Substitution analysis of a minibinder against a phage head-tail joining protein

The target was the head-tail joining protein of an Escherichia phage.

Target sequence: MADFDNLFDEAMSRADGAIRGVMGTEAKVMSGTLSGATLVGVFDDPENIGYAGAGIRVEGTSPTLFVKTSTVSQLQRMDTLTINGRQFWVDRVGPDDCGSCHIWLGNGTPPASSRRR

Starting minibinder sequence: SVRARVRRRVVAALGDPAAHAGRPPARFEYVAPDGSRRTVVLSVRQLSDDRYEVRLTITAPGERETLTLVPVRRRRPQ

A model of the two together, with the target as the first chain:
Amino acid sequence: MADFDNLFDEAMSRADGAIRGVMGTEAKVMSGTLSGATLVGVFDDPENIGYAGAGIRVEGTSPTLFVKTSTVSQLQRMDTLTINGRQFWVDRVGPDDCGSCHIWLGNGTPPASSRRR
Amino acid sequence: SVRARVRRRVVAALGDPAAHAGRPPARFEYVAPDGSRRTVVLSVRQLSDDRYEVRLTITAPGERETLTLVPVRRRRPQ
Repeated sequence: MADFDNLFDEAMSRADGAIRGVMGTEAKVMSGTLSGATLVGVFDDPENIGYAGAGIRVEGTSPTLFVKTSTVSQLQRMDTLTINGRQFWVDRVGPDDCGSCHIWLGNGTPPASSRRR
Repeated sequence: SVRARVRRRVVAALGDPAAHAGRPPARFEYVAPDGSRRTVVLSVRQLSDDRYEVRLTITAPGERETLTLVPVRRRRPQ
């Protein structure tokens, strides 16, 4: 069960925190259980590349946010976020990797009503 | 991306700090969203027989910040 000691996990978590402190930005949760909370994560936005490339589609068209997993345990698909004054919605919260995970985001407003079905 | 490269090097150092102690530090250059150029330096230093320090140092124009991650131990023998 315990394949490595707790000091390794803690060190990895602190290292990811340092990475977020250097390269991260704030995302504000605008809906759901975490509404009003501020998340810190490394934001990758393929739209910047697409506009600079005159409409050339880029691999991985969805924006992502690399976050501390514990801060997003109650974040749900379809919750909305604001990052740098732009709205996004949560498409998927990825698996934990030593206390960090990726969130895949959609641009703008979430799709209508699919959550209810 | 620079984040992925930094993280991969940190994982390697934490997983086998003895192999990285005493080697030249890894250096990464990054342009922050505000346009400032920053340098991230990863170093590993042996503190005692089985304790190591993995350190990230961040340097930006007009300021310097050092983040010490955590001393880590070599895994116990089975």

Nothing was measured in the laboratory, and all structures and effects on binding were predicted computationally.

In the first design, V2M/L14W, the predicted interaction lost strength against the starting sequence. Both substitutions enlarged hydrophobic side chains in the binder's helix. Neither sequence could be placed reliably on the target, so no contact explained the loss.

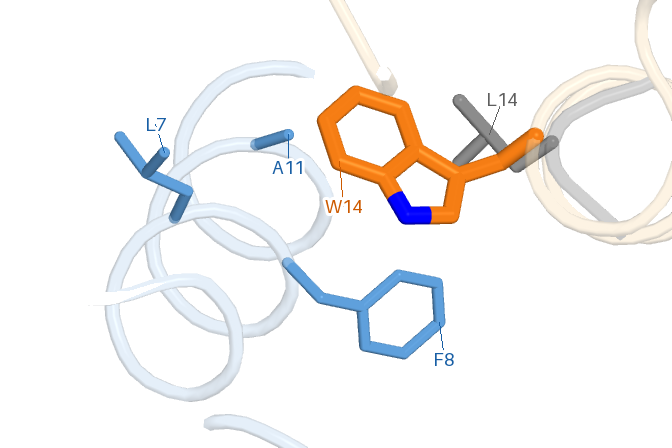
L14W near target L7, F8 and A11, with the old binder overlaid on the new pose, the old side chain gray, the new one orange and target residues blue. In every panel, a dashed line is a polar contact in that particular model; only those that persist from model to model count as bonds in the text.

Predicted affinity went down with V6R/V10F. Two helix valines became a charged and an aromatic residue, but the binding mode remained uncertain, and the starting sequence stayed the parent.

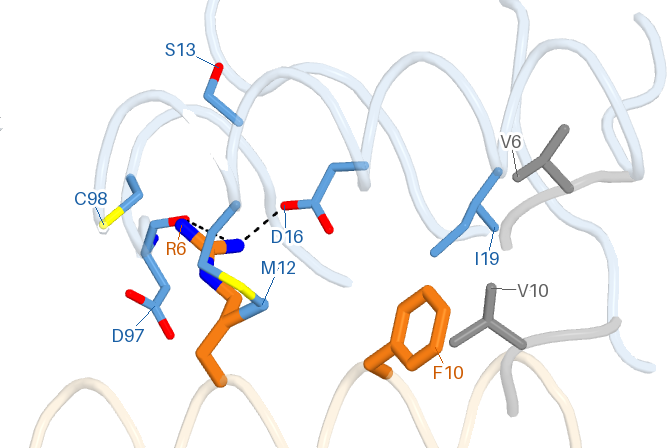
V6R/V10F near target M12, D16, I19 and D97, with the old binder overlaid on the new pose.

For R38V/L67V, the modelled strength of binding was about unchanged. Removing a charge from strand 2 and shortening a side chain in strand 4 still gave no dependable placement, and neither substitution was kept.

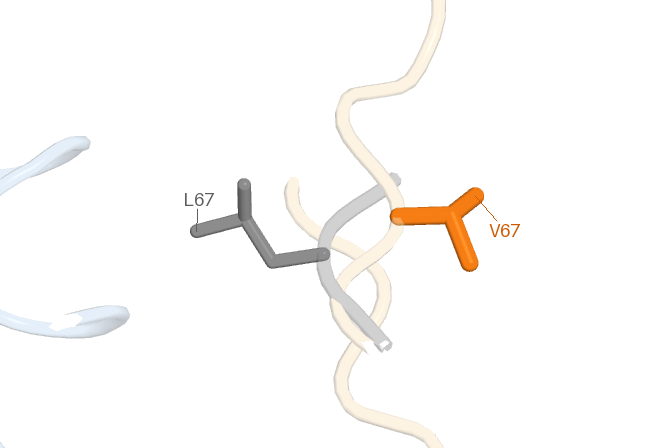
L67V, with the old binder overlaid on the new pose and no target residue near enough to draw.

Design L14R/Y30V was predicted to lower affinity. It added a charge to the helix and removed an aromatic ring from strand 1. Without a trustworthy complex, the cause could not be traced.

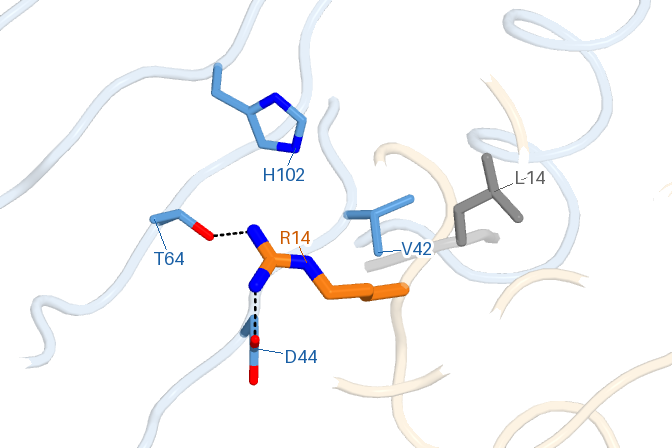
L14R near target V42, D44, T64 and H102, with the old binder overlaid on the new pose.

With I58L/L69F, the computed interaction gained greatly in strength, and this design became the parent sequence. The binder now adopted a well-defined position, with L58 in strand 3 against target A18 and V22, and F69 in strand 4 against target A11 and R14. The leucine branch and phenyl ring probably fitted the space that these small alanines left on the target's helical surface, although their contributions were not separated.

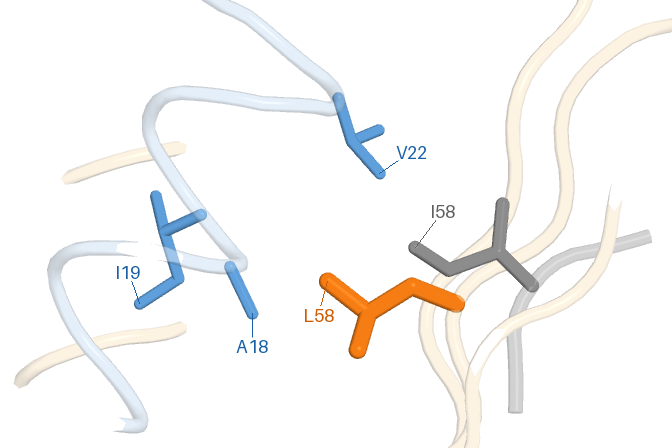
I58L with target A18, I19 and V22.

With S1R/P17M, predicted affinity fell sharply. Binder S1 had only grazed target D44, whereas R1 formed a salt bridge with it, contacted target V58 and hydrogen-bonded to the backbone of target E59. Loop residue P17 had rested on target F4, but M17 found no stable partner. The binder also shifted, gaining contacts with target I19 and Y51 while losing hydrogen bonds to the target backbone at D97 and V22 and the packing of its V10 on target M12. This rearrangement may have outweighed the new salt bridge.

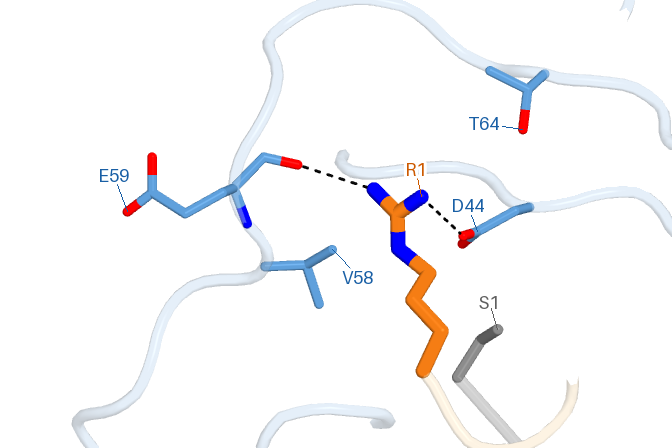
S1R with target D44, V58, E59 and T64.

For V6I/Y30H, predicted binding persisted at about the same level, and the parent sequence was retained. Binder position 6 still lay against target I19, and position 30 against target M23, which suggested that the replacements could fill similar roles. Elsewhere, the binder gained contacts with target M1 and N84, while its L14 lost those with target A11 and M12.

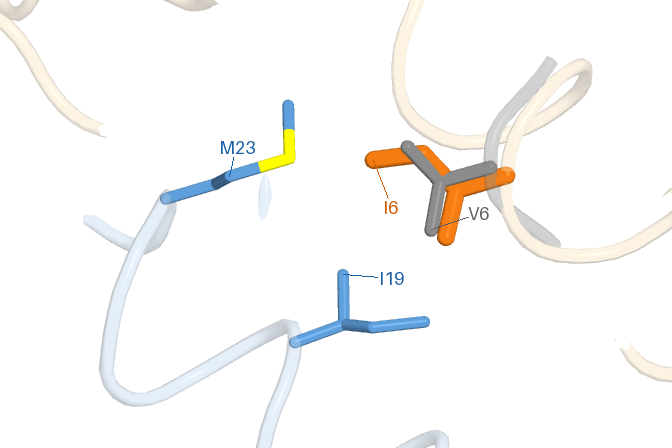
V6I with target I19 and M23.

Design V2M/R7N was predicted to lower affinity severely, and its placement became unreliable. In the parent sequence, helix residue V2 contacted target M23. Binder R7 lay against target M12, D16 and F66, formed salt bridges with target D16 and D97, and hydrogen-bonded to the D97 backbone. A short, neutral asparagine was unlikely to replace this network, though V2M may also have contributed.

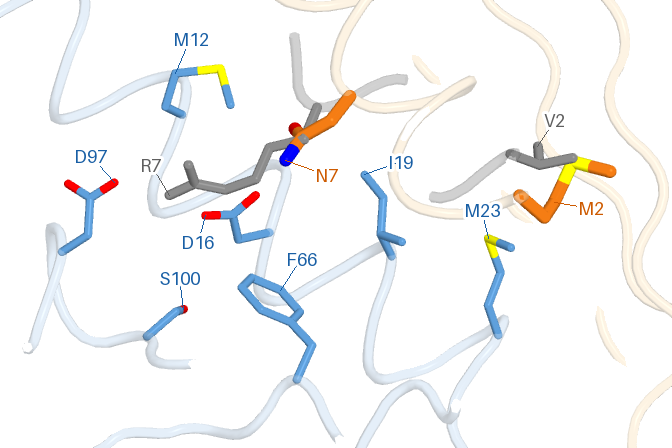
V2M/R7N with target M12, D16, M23, F66 and D97.

The modelled interaction of R7L/R74L was far weaker than that of the parent sequence, again with no settled binding mode. Leucine could offer packing at position 7 but no charge to pair with the aspartates. Binder loop residue R74 had contacted target D3 and F4, with a backbone hydrogen bond to D3 and a salt bridge to target D5. Lost charge pairing at either site could have accounted for the decline.

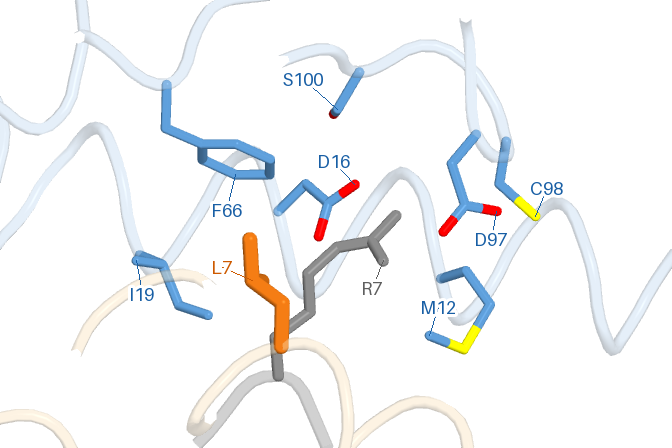
R7L with target M12, D16, F66 and D97.

With R3A/V10L/E63Q/V72P, predicted affinity went up, and this design became the parent sequence. Helix residue R3 had contacted target M23, V42, F66 and H102 and formed a salt bridge with target D44; alanine retained only F66. However, binder S1 now hydrogen-bonded to target H102, and the backbone of binder V2 to target D44, possibly because the smaller side chain made room for the N-terminus.

In the same design, L10 preserved the contact with target M12. In strand 4, where E63 had lacked a consistent partner, Q63 touched target V22 and hydrogen-bonded to the backbone of target G21. Loop residue P72, which had no amide hydrogen to donate, exchanged valine's backbone hydrogen bond with target D5 for packing against target F4 and L7. The gain could not be assigned to any one substitution.

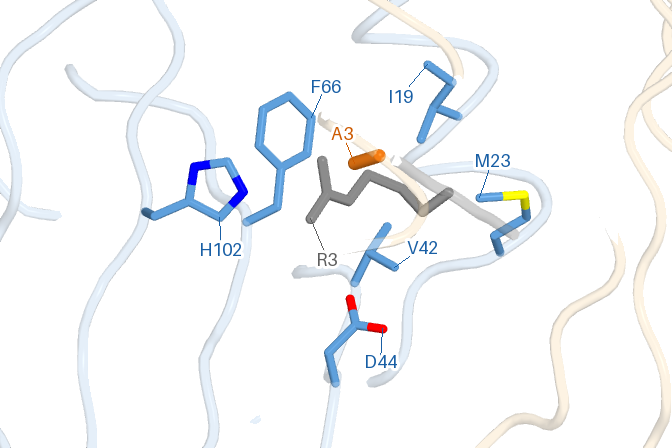
R3A with target M23, V42, D44, F66 and H102.

For S1H/F69W, the expected strength of binding held roughly steady, and neither substitution was kept. Binder H1 gave up target D44 but contacted target E59, T64, H102 and W104, with a hydrogen bond to T64. Binder W69 kept target A11, traded target R14 for L7 and hydrogen-bonded to target E10. With contacts to target A18, G21 and M23 lost elsewhere, the larger rings seemed merely to redistribute the interface.

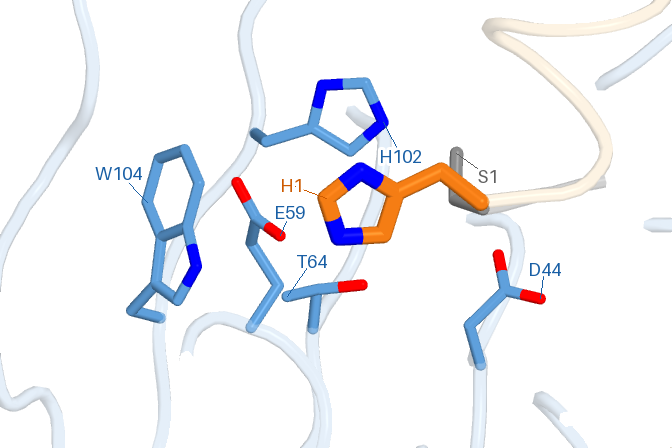
S1H with target D44, E59, T64, H102 and W104.

Design V2W/R7W/L10W/T59I was predicted to reduce affinity drastically and could no longer be positioned with confidence. It removed the R7 salt bridges and placed bulky rings where binder V2 and L10 had met target M23 and M12. T59 in strand 3 had only brushed target V22. Lost charge pairing and crowding along the helix were both plausible causes.

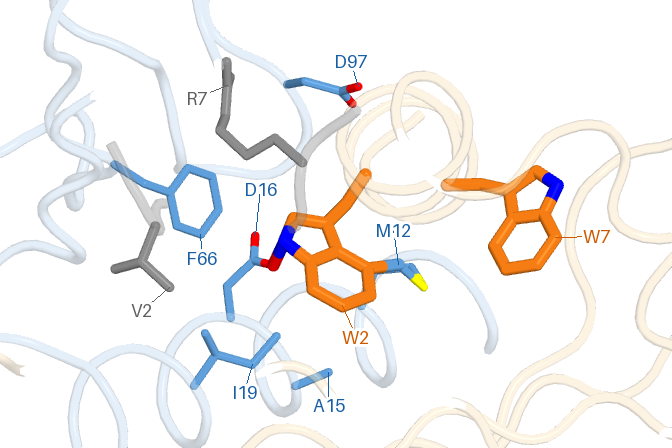
V2W and R7W near target M12, D16, F66 and D97, with the old binder overlaid on the new pose.

The computed interaction of L14Q/Y30M roughly kept the strength of the parent sequence, which stayed in place. Binder Q14 contacted target F8 as leucine had. Binder M30 retained target M23 and V42 but lost tyrosine's packing and hydrogen bond with target F43, suggesting that these were dispensable here.

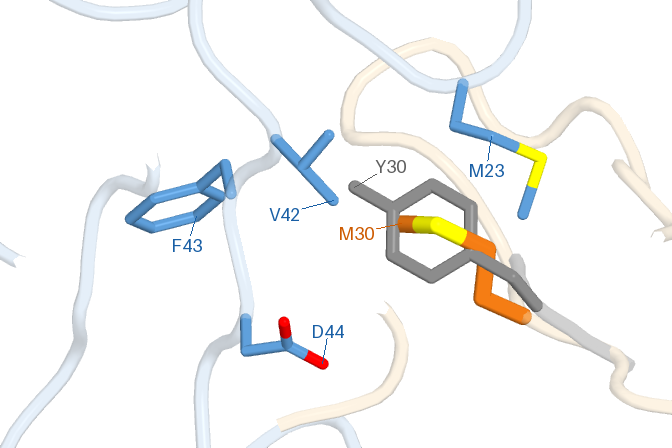
Y30M with target M23, V42, F43 and D44.

With V6I/V11R, predicted affinity rose slightly, and both helix substitutions were kept. The larger I6 reached target M23 in addition to I19. Binder R11 maintained valine's contacts with target F8 and M12, presumably through its aliphatic stem, and added a salt bridge with target D97. Binder Q63 lost its hydrogen bond to target G21. Either new contact could have supplied the small gain.

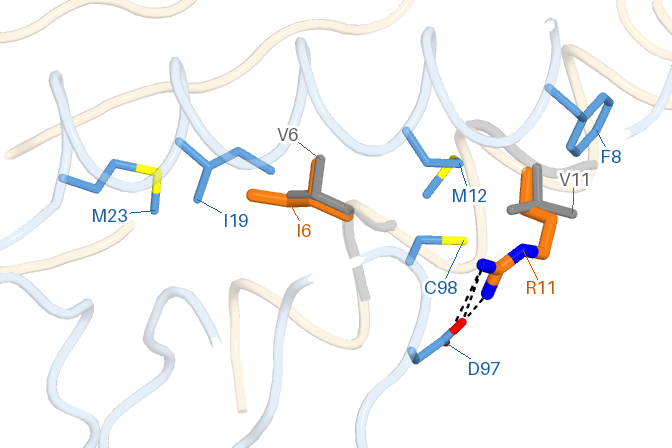
V6I/V11R with target F8, M12, I19, M23 and D97.

The best design overall thus carried R3A/V6I/V10L/V11R/I58L/E63Q/L69F/V72P and was predicted to bind far more strongly than the starting sequence, through a confidently modelled interface.

Final sequence: SVAARIRRRLRAALGDPAAHAGRPPARFEYVAPDGSRRTVVLSVRQLSDDRYEVRLTLTAPGQRETLTFVPPRRRRPQ

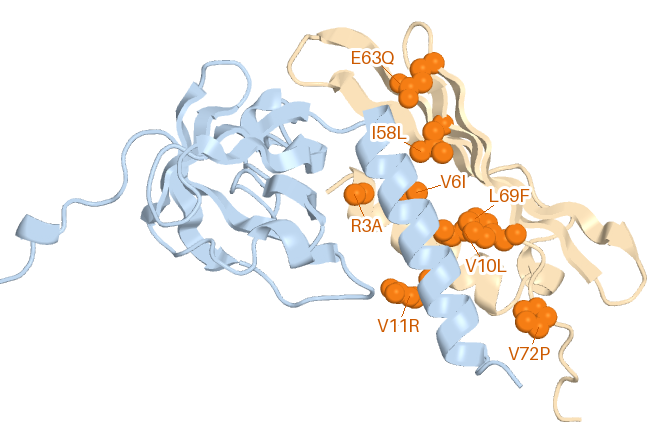
The final complex, with the target pale blue, the binder pale orange and side chains that differ from the start as orange spheres.

Taken together, the predictions favored hydrophobic coverage of the target's helical surface, combined with positive charge at its aspartates. On the binder's strands, L58, L67 and F69 covered target A11, A15, A18, I19 and V22, with the leucine and phenylalanine at 58 and 69 jointly giving the largest gain. On the helix, medium-sized aliphatic residues at 2, 6 and 10 suited target M23, I19 and M12, while R7 paired with target D16 and D97, and R11 with D97. A small residue at 3, glutamine at 63 and proline at 72 were favored as part of one combination. Binder positions 14 and 30 tolerated some replacements that preserved packing on target F8 and M23. The predictions argued against combinations that replaced R7, loaded the helix with tryptophan, or gained a terminal salt bridge while displacing the rest of the binder.